Designing a minibinder against a class II aldolase/adducin domain

A surface that mixes small nonpolar groups with charged side chains and exposed backbone poses an awkward chemical problem, because neighbouring patches call for different kinds of partner. That was the situation at this site on a class II aldolase/adducin N-terminal domain-containing protein from Tremellomycetes.

Target sequence: MSTQTSTQTATATNPILRLRGGPPAARSKPYRPPVFATKEEERKHLKERLAASFRIFSKLGYDEGVAGHITVRDPINPEAFWVNPYGVAFDLLTVSDLLLIDHDGNILEGTGKPGDGQIYNAAGFAIHGAVHKLRPDIHAAAHSHTTYGRAFSVLGRNLDIVSQDAAAFADTVRLYDSFGGIVLDDEEGRNICAALGPHGKGVILQNHGILSAAQTVDAAVAFFVRLEQLCESQLKSDSIGAPKAVEQEDIAAVFAAHGGEEEAFFQAQEMFEWIEHETGGDYKV

Starting minibinder, 64 residues with three helices: MSKEERAKAAILGSAYEARKDGNEEFVRNMEKYFGVNLDDYSEEELDEYERRWRENFGRSRRRR

Predicted starting complex, target first:
Amino acid sequence: MSTQTSTQTATATNPILRLRGGPPAARSKPYRPPVFATKEEERKHLKERLAASFRIFSKLGYDEGVAGHITVRDPINPEAFWVNPYGVAFDLLTVSDLLLIDHDGNILEGTGKPGDGQIYNAAGFAIHGAVHKLRPDIHAAAHSHTTYGRAFSVLGRNLDIVSQDAAAFADTVRLYDSFGGIVLDDEEGRNICAALGPHGKGVILQNHGILSAAQTVDAAVAFFVRLEQLCESQLKSDSIGAPKAVEQEDIAAVFAAHGGEEEAFFQAQEMFEWIEHETGGDYKV
Amino acid sequence: MSKEERAKAAILGSAYEARKDGNEEFVRNMEKYFGVNLDDYSEEELDEYERRWRENFGRSRRRR
């Protein structure tokens, strides 16, 4: 008779469980978004995660200038998206500052910047809106003009698969190899989405920066952090020598273990837990 | 390639990848929002657009 336990069977069928040691009950626990009884509770949660994501970006230094945007699809009105107001420092953002904006640019909810009102970056939102529209599976997208993302974006090429973290993206980081300037309609966003294709999780925007796209705010943050760190590490290693690429047969195994939305969601949790601890949850107001 | 040719390769190449994957929603979105129809192109043409688009997936650092 088989001696295999139900815990071993669950481990064999869930890639995340294959990566965990420890007691069977603890390591079998999936890390997935909470399930809510109502869409109103889900909206509150997503707004809190969105506000927290700006605090994480501030902590990591991904908050230079006024060009950063993180969006999440609204669960009550899926044709509208929550976004940060223009001109508020990421470290100062709260839930009450967030704006709900539809595909036409109409502000449906939110107070915006204290004192200044409902201001958003229309060009940035047009890009995110087009991505959300053309890829309905993308519920969150993140963009900021970060040091290494900007620096790598001028090279006219994509990241090489020279590390485990790069292999965890496999072919889901793309290059949008054009610079469209500042465009107030959705043409630039549509072209970016064409470059992303049906499976893209990140894109290097030639002469511009980087953008991540995911099913959750948490995963979008995790993918963005990975992208920025890969840009930094590749720039540094390229300046010293000739990196050795990960062999093709190893890429698929790494991607299967580390490349999914569930793993990205898991990777994000420690950052969200740390920011809640550091701030006492003050972004939730 | 010009900006227009690169955009066309991304549009048709990514839609063709989606069609081969059975992702009908992405194909419809690409055809609708760019005003294209994949059936206007031979498989050989679509393979070439996809190849051009995929050149951006990964690169050796030894390129000039």

Nothing here was measured: the structures were predicted, and each effect on binding was a computational judgment of the modelled interface. Every change was made in the binder, and residues numbered above 100 belong to the target.

The first mutant, A18R, decreased predicted affinity sharply. A18, in the binder's first helix, had rested against target P198, and with arginine there the binder could not be placed reliably. A methyl group probably suited a close approach that left little room for a long, charged side chain. The starting design remained the running best.

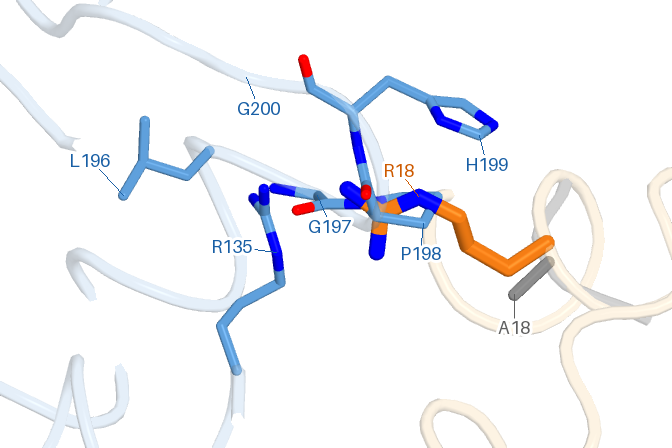
A18R overlaid on the starting pose near target G197, P198 and H199, with the old side chain gray, the new one orange and target residues blue. Each close-up shows one of several predicted models, with close polar atoms joined by dashes; some don't hold up in repeat predictions, and the text doesn't count them.

R6Y with N29I left predicted affinity essentially unchanged. In helix 1, tyrosine gave up arginine's salt bridge to target D177, but lay along Y176, D177 and S178 and hydrogen-bonded to the backbone of L175 and D177. In helix 2, isoleucine lost asparagine's hydrogen bond to the target L134 backbone while touching both L134 and P136. Gains and losses may have cancelled, and neither change was kept.

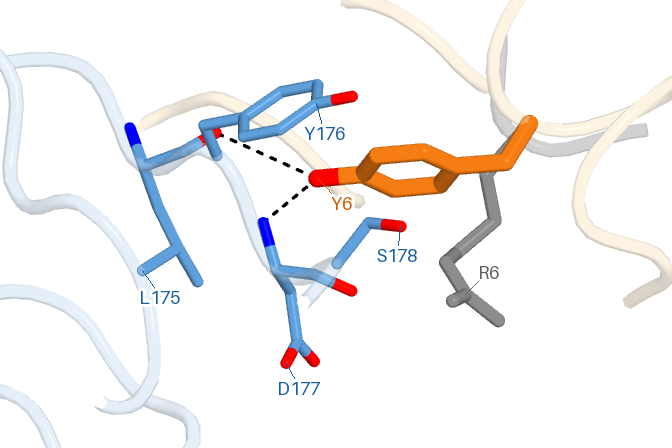
R6Y beside target L175, Y176, D177 and S178.

When R6Y was paired with A10M, predicted affinity decreased. Tyrosine made the same contacts as before, and methionine, a turn further along helix 1, reached target A195 as well as A194. Elsewhere, binder E17 left target P198 and binder N56 lost its hydrogen bond to D177. The bulkier methionine may have shifted the fit, though it was never tested alone.

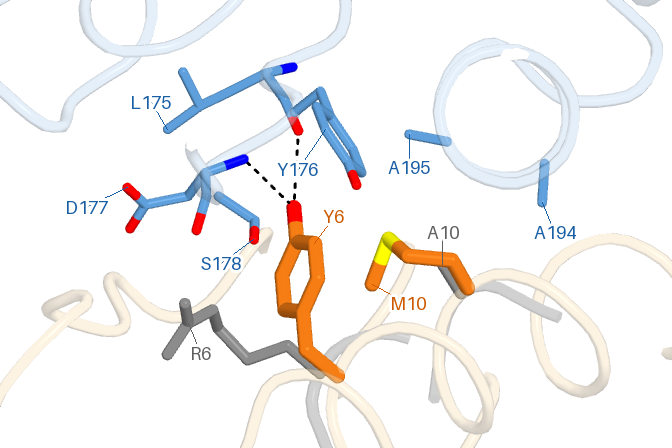
R6Y and A10M with target L175 to S178, A194 and A195.

F34L with F57Y produced a large decrease in predicted affinity. F34 in helix 2 had covered target R190 and A194, while F57 in helix 3 had leaned on D171 and R174. The mutant gave no dependable binding geometry, and the cost of losing one ring could not be separated from that of adding a hydroxyl to the other.

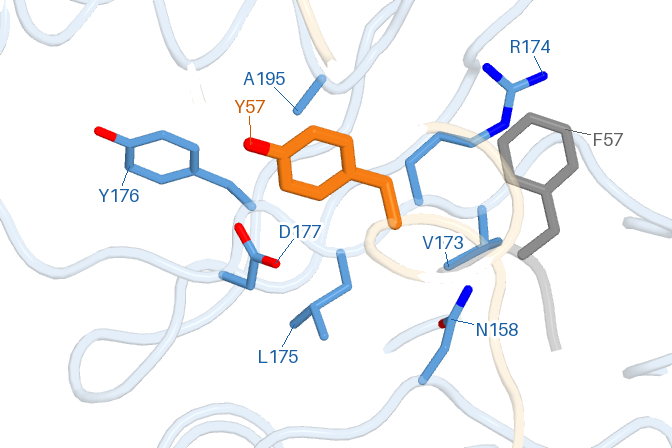
F57Y overlaid on the starting pose near target V173, R174 and L175.

D21E with F26Q also decreased predicted affinity steeply. Binder D21 in helix 1 had hydrogen-bonded to target H199, and F26 in helix 2 had spread across R135, G197 and P198. No convincing complex emerged. A flexible amide is plausibly a poor substitute for a flat ring over glycine and proline, but the longer acid could also have contributed.

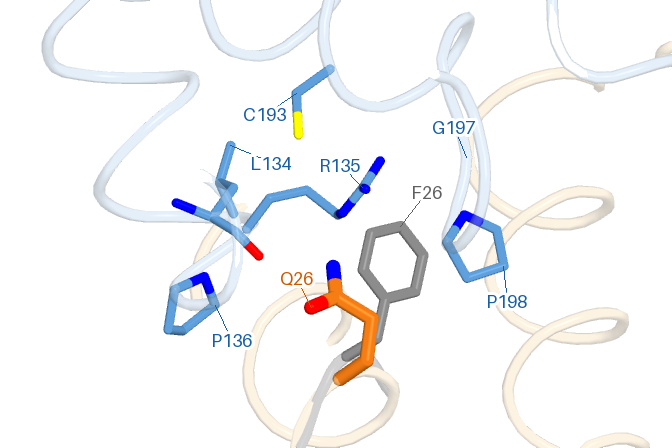
F26Q overlaid on the starting pose among target R135, G197 and P198.

Combining E17V with F34Y decreased predicted affinity. Valine in helix 1 scarcely reached target P198, which glutamate had lain against. Tyrosine stayed on target R190 and added hydrogen bonds to its backbone and to N191, but no longer covered A194. The extra hydrogen bonds apparently did not repay what the pair gave up.

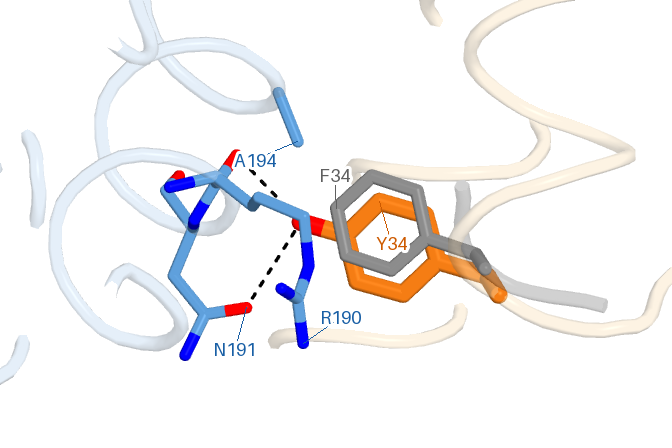
F34Y beside target R190, N191 and A194.

With M30V and Y33Q, both in helix 2, predicted affinity again decreased. The shorter valine lost methionine's contact with target A194 and only grazed L134. Glutamine retained tyrosine's neighbours, target K133 and L134, and added R190, while further away binder R6 lost its salt bridge. Thinner nonpolar cover from this helix was one possible cause.

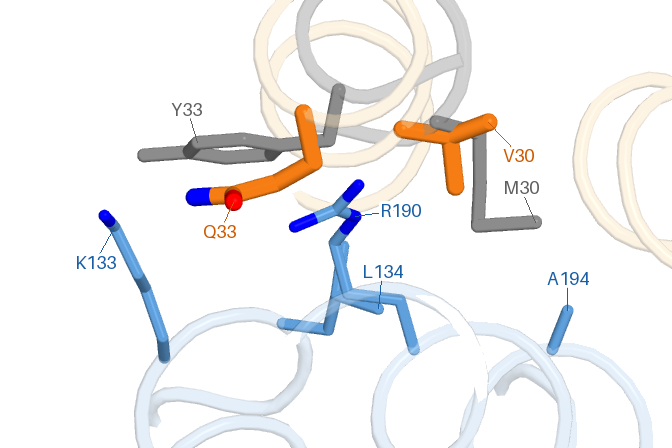
Y33Q and M30V with target K133, L134, R190 and A194.

A7D with S14Y, both in helix 1, brought a severe decrease in predicted affinity. A7 had only brushed target N191, and S14 had hydrogen-bonded to the backbone of A194. The mutant's placement was too uncertain to interpret. Tyrosine may have been too large for serine's space, although the new charge at position 7 could not be excluded.

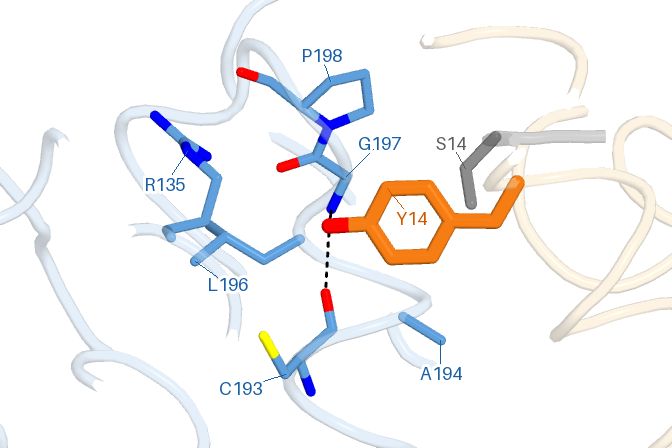
S14Y near target C193, A194, G197 and P198.

F34Y on its own decreased predicted affinity greatly. Phenylalanine had sat against target R190 and A194, and one added hydroxyl left the binder without a trustworthy pose, suggesting that this spot preferred a plain nonpolar ring. The contacts did not explain why the same change had cost less alongside E17V.

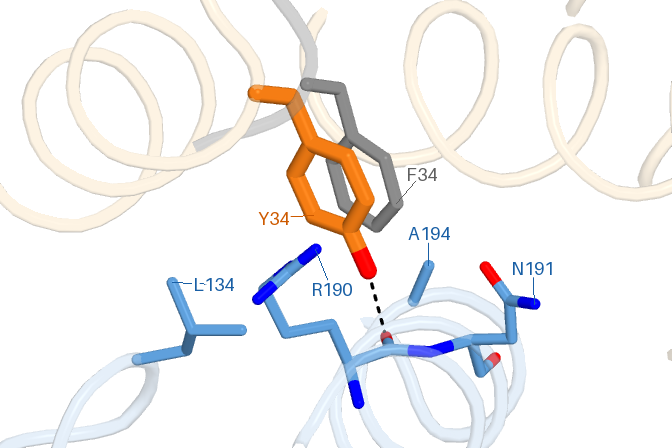
F34Y among target L134, R190, N191 and A194.

For F26V with F57T, predicted affinity decreased drastically. The changes removed the helix 2 ring from target R135, G197 and P198 and the helix 3 ring from D171 and R174, and no clear binding mode remained. Short, branched side chains probably could not span the same surfaces, though either loss might have been enough.

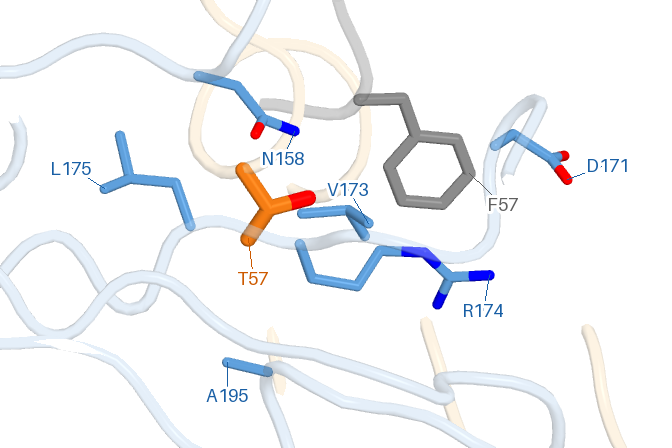
F57T overlaid on the starting pose near target D171, V173, R174 and L175.

The charge reversal E25R in helix 2 decreased predicted affinity. Both side chains lay against target P136. Binder Y33 and S60 gained contacts elsewhere, while R6 lost a hydrogen bond to target S178, so the structure offered no clear reason. The running best was still the starting design.

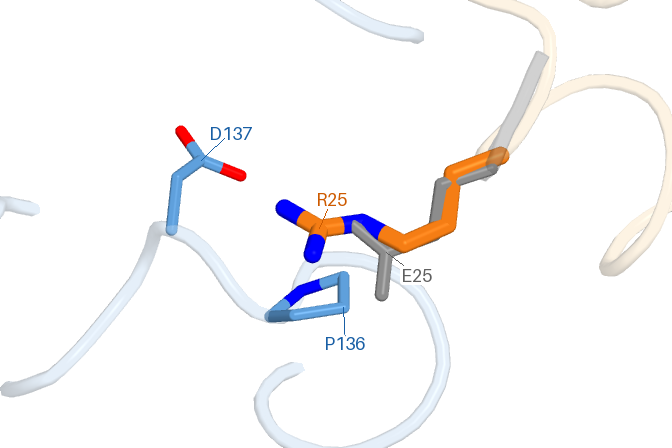
E25R beside target P136 and D137.

A7L with N23V increased predicted affinity. Two glancing contacts became proper packing: leucine in helix 1 reached target N191, and valine, in the loop after that helix, settled against P198. Binder R6 again lost its hydrogen bond to S178. Modest nonpolar side chains probably filled gaps at the interface, though neither change could be credited separately. This mutant became the running best.

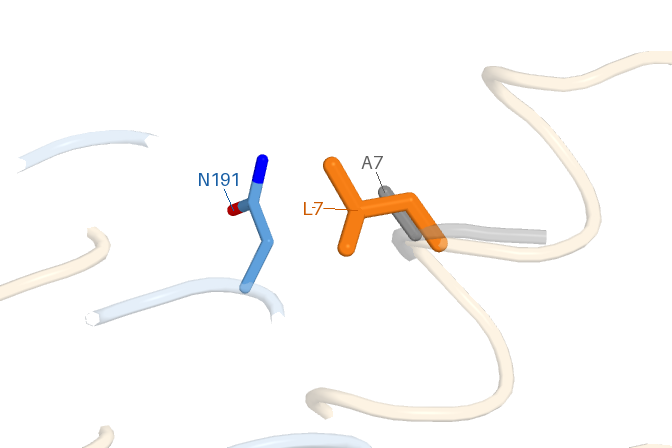
A7L beside target N191.

Adding F57W to that design increased predicted affinity further. In the running best, this helix 3 phenylalanine had lain on target D171, V173 and R174. Tryptophan instead covered L175, Y176, D177 and A195 and hydrogen-bonded to D177, while its backbone paired with that of L175 in the target's strand. The broader ring, which carries its own hydrogen-bond donor, presumably outweighed the loss of the bonds from binder K3 and S14 to the target backbone. The change was kept.

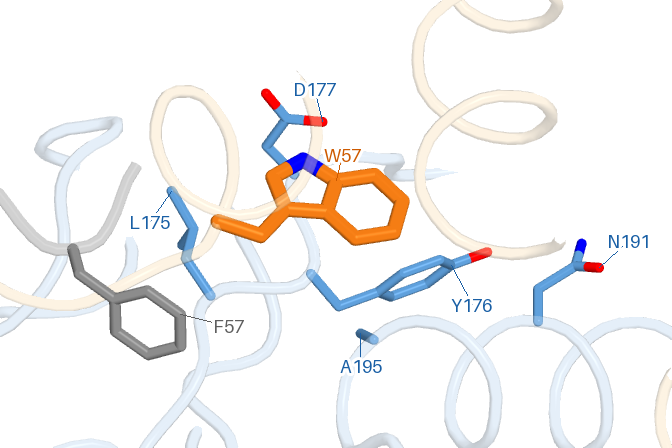
F57W near target L175, Y176, D177 and A195, with the previous binder overlaid on the new pose.

W53D with R54N, both in helix 3, decreased predicted affinity relative to the new running best. W53 had rested on target R174 and G197 and hydrogen-bonded to the A194 backbone. R54 had formed a salt bridge with D171, albeit close to the like charge of R174. Neither smaller replacement held a lasting contact, so any relief of repulsion apparently failed to offset the lost packing and pairing. Both changes were dropped.

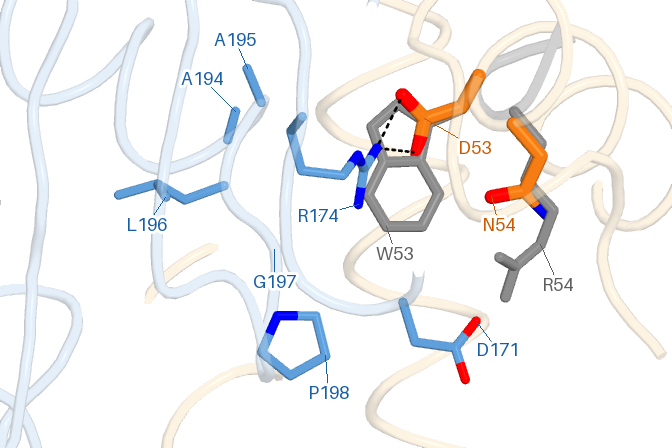
W53D and R54N near target D171, R174, A194 and G197.

The best design overall carried A7L, N23V and F57W. Its predicted affinity was far higher than that of the starting design, and its interface was modelled with confidence.

Final sequence: MSKEERLKAAILGSAYEARKDGVEEFVRNMEKYFGVNLDDYSEEELDEYERRWRENWGRSRRRR

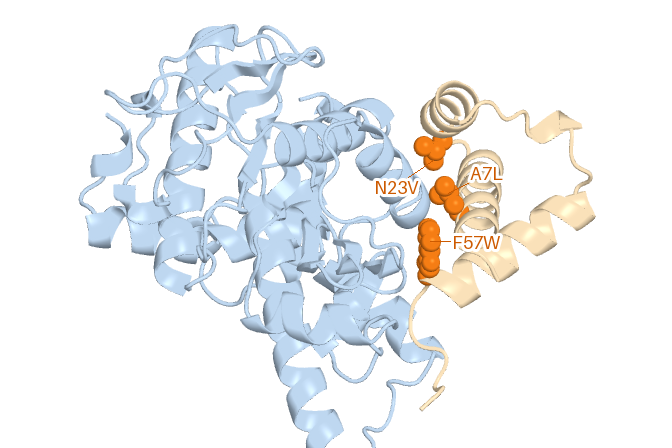
The final complex, with the target pale blue, the binder pale orange and the side chains from A7L, N23V and F57W as orange spheres.

The predictions favored a binder that wrapped the target's R190 to P198 stretch in nonpolar side chains and also engaged the neighbouring strand. The clearest single gain was tryptophan at binder position 57, which combined packing with hydrogen bonds along target L175 to D177. Leucine at 7 and valine at 23 helped as a pair. Single changes also supported keeping a small alanine at 18, an unsubstituted phenylalanine at 34 and glutamate rather than arginine at 25.

Less directly, paired changes argued for retaining the binder's rings at 26, 33 and 53, methionine at 30, small residues at 10 and 14, and arginine at 54 opposite target D171. The predictions disfavored crowding the close approach of helix 1, shrinking the aromatic anchors, and trading nonpolar cover of target A194 for extra hydrogen bonds.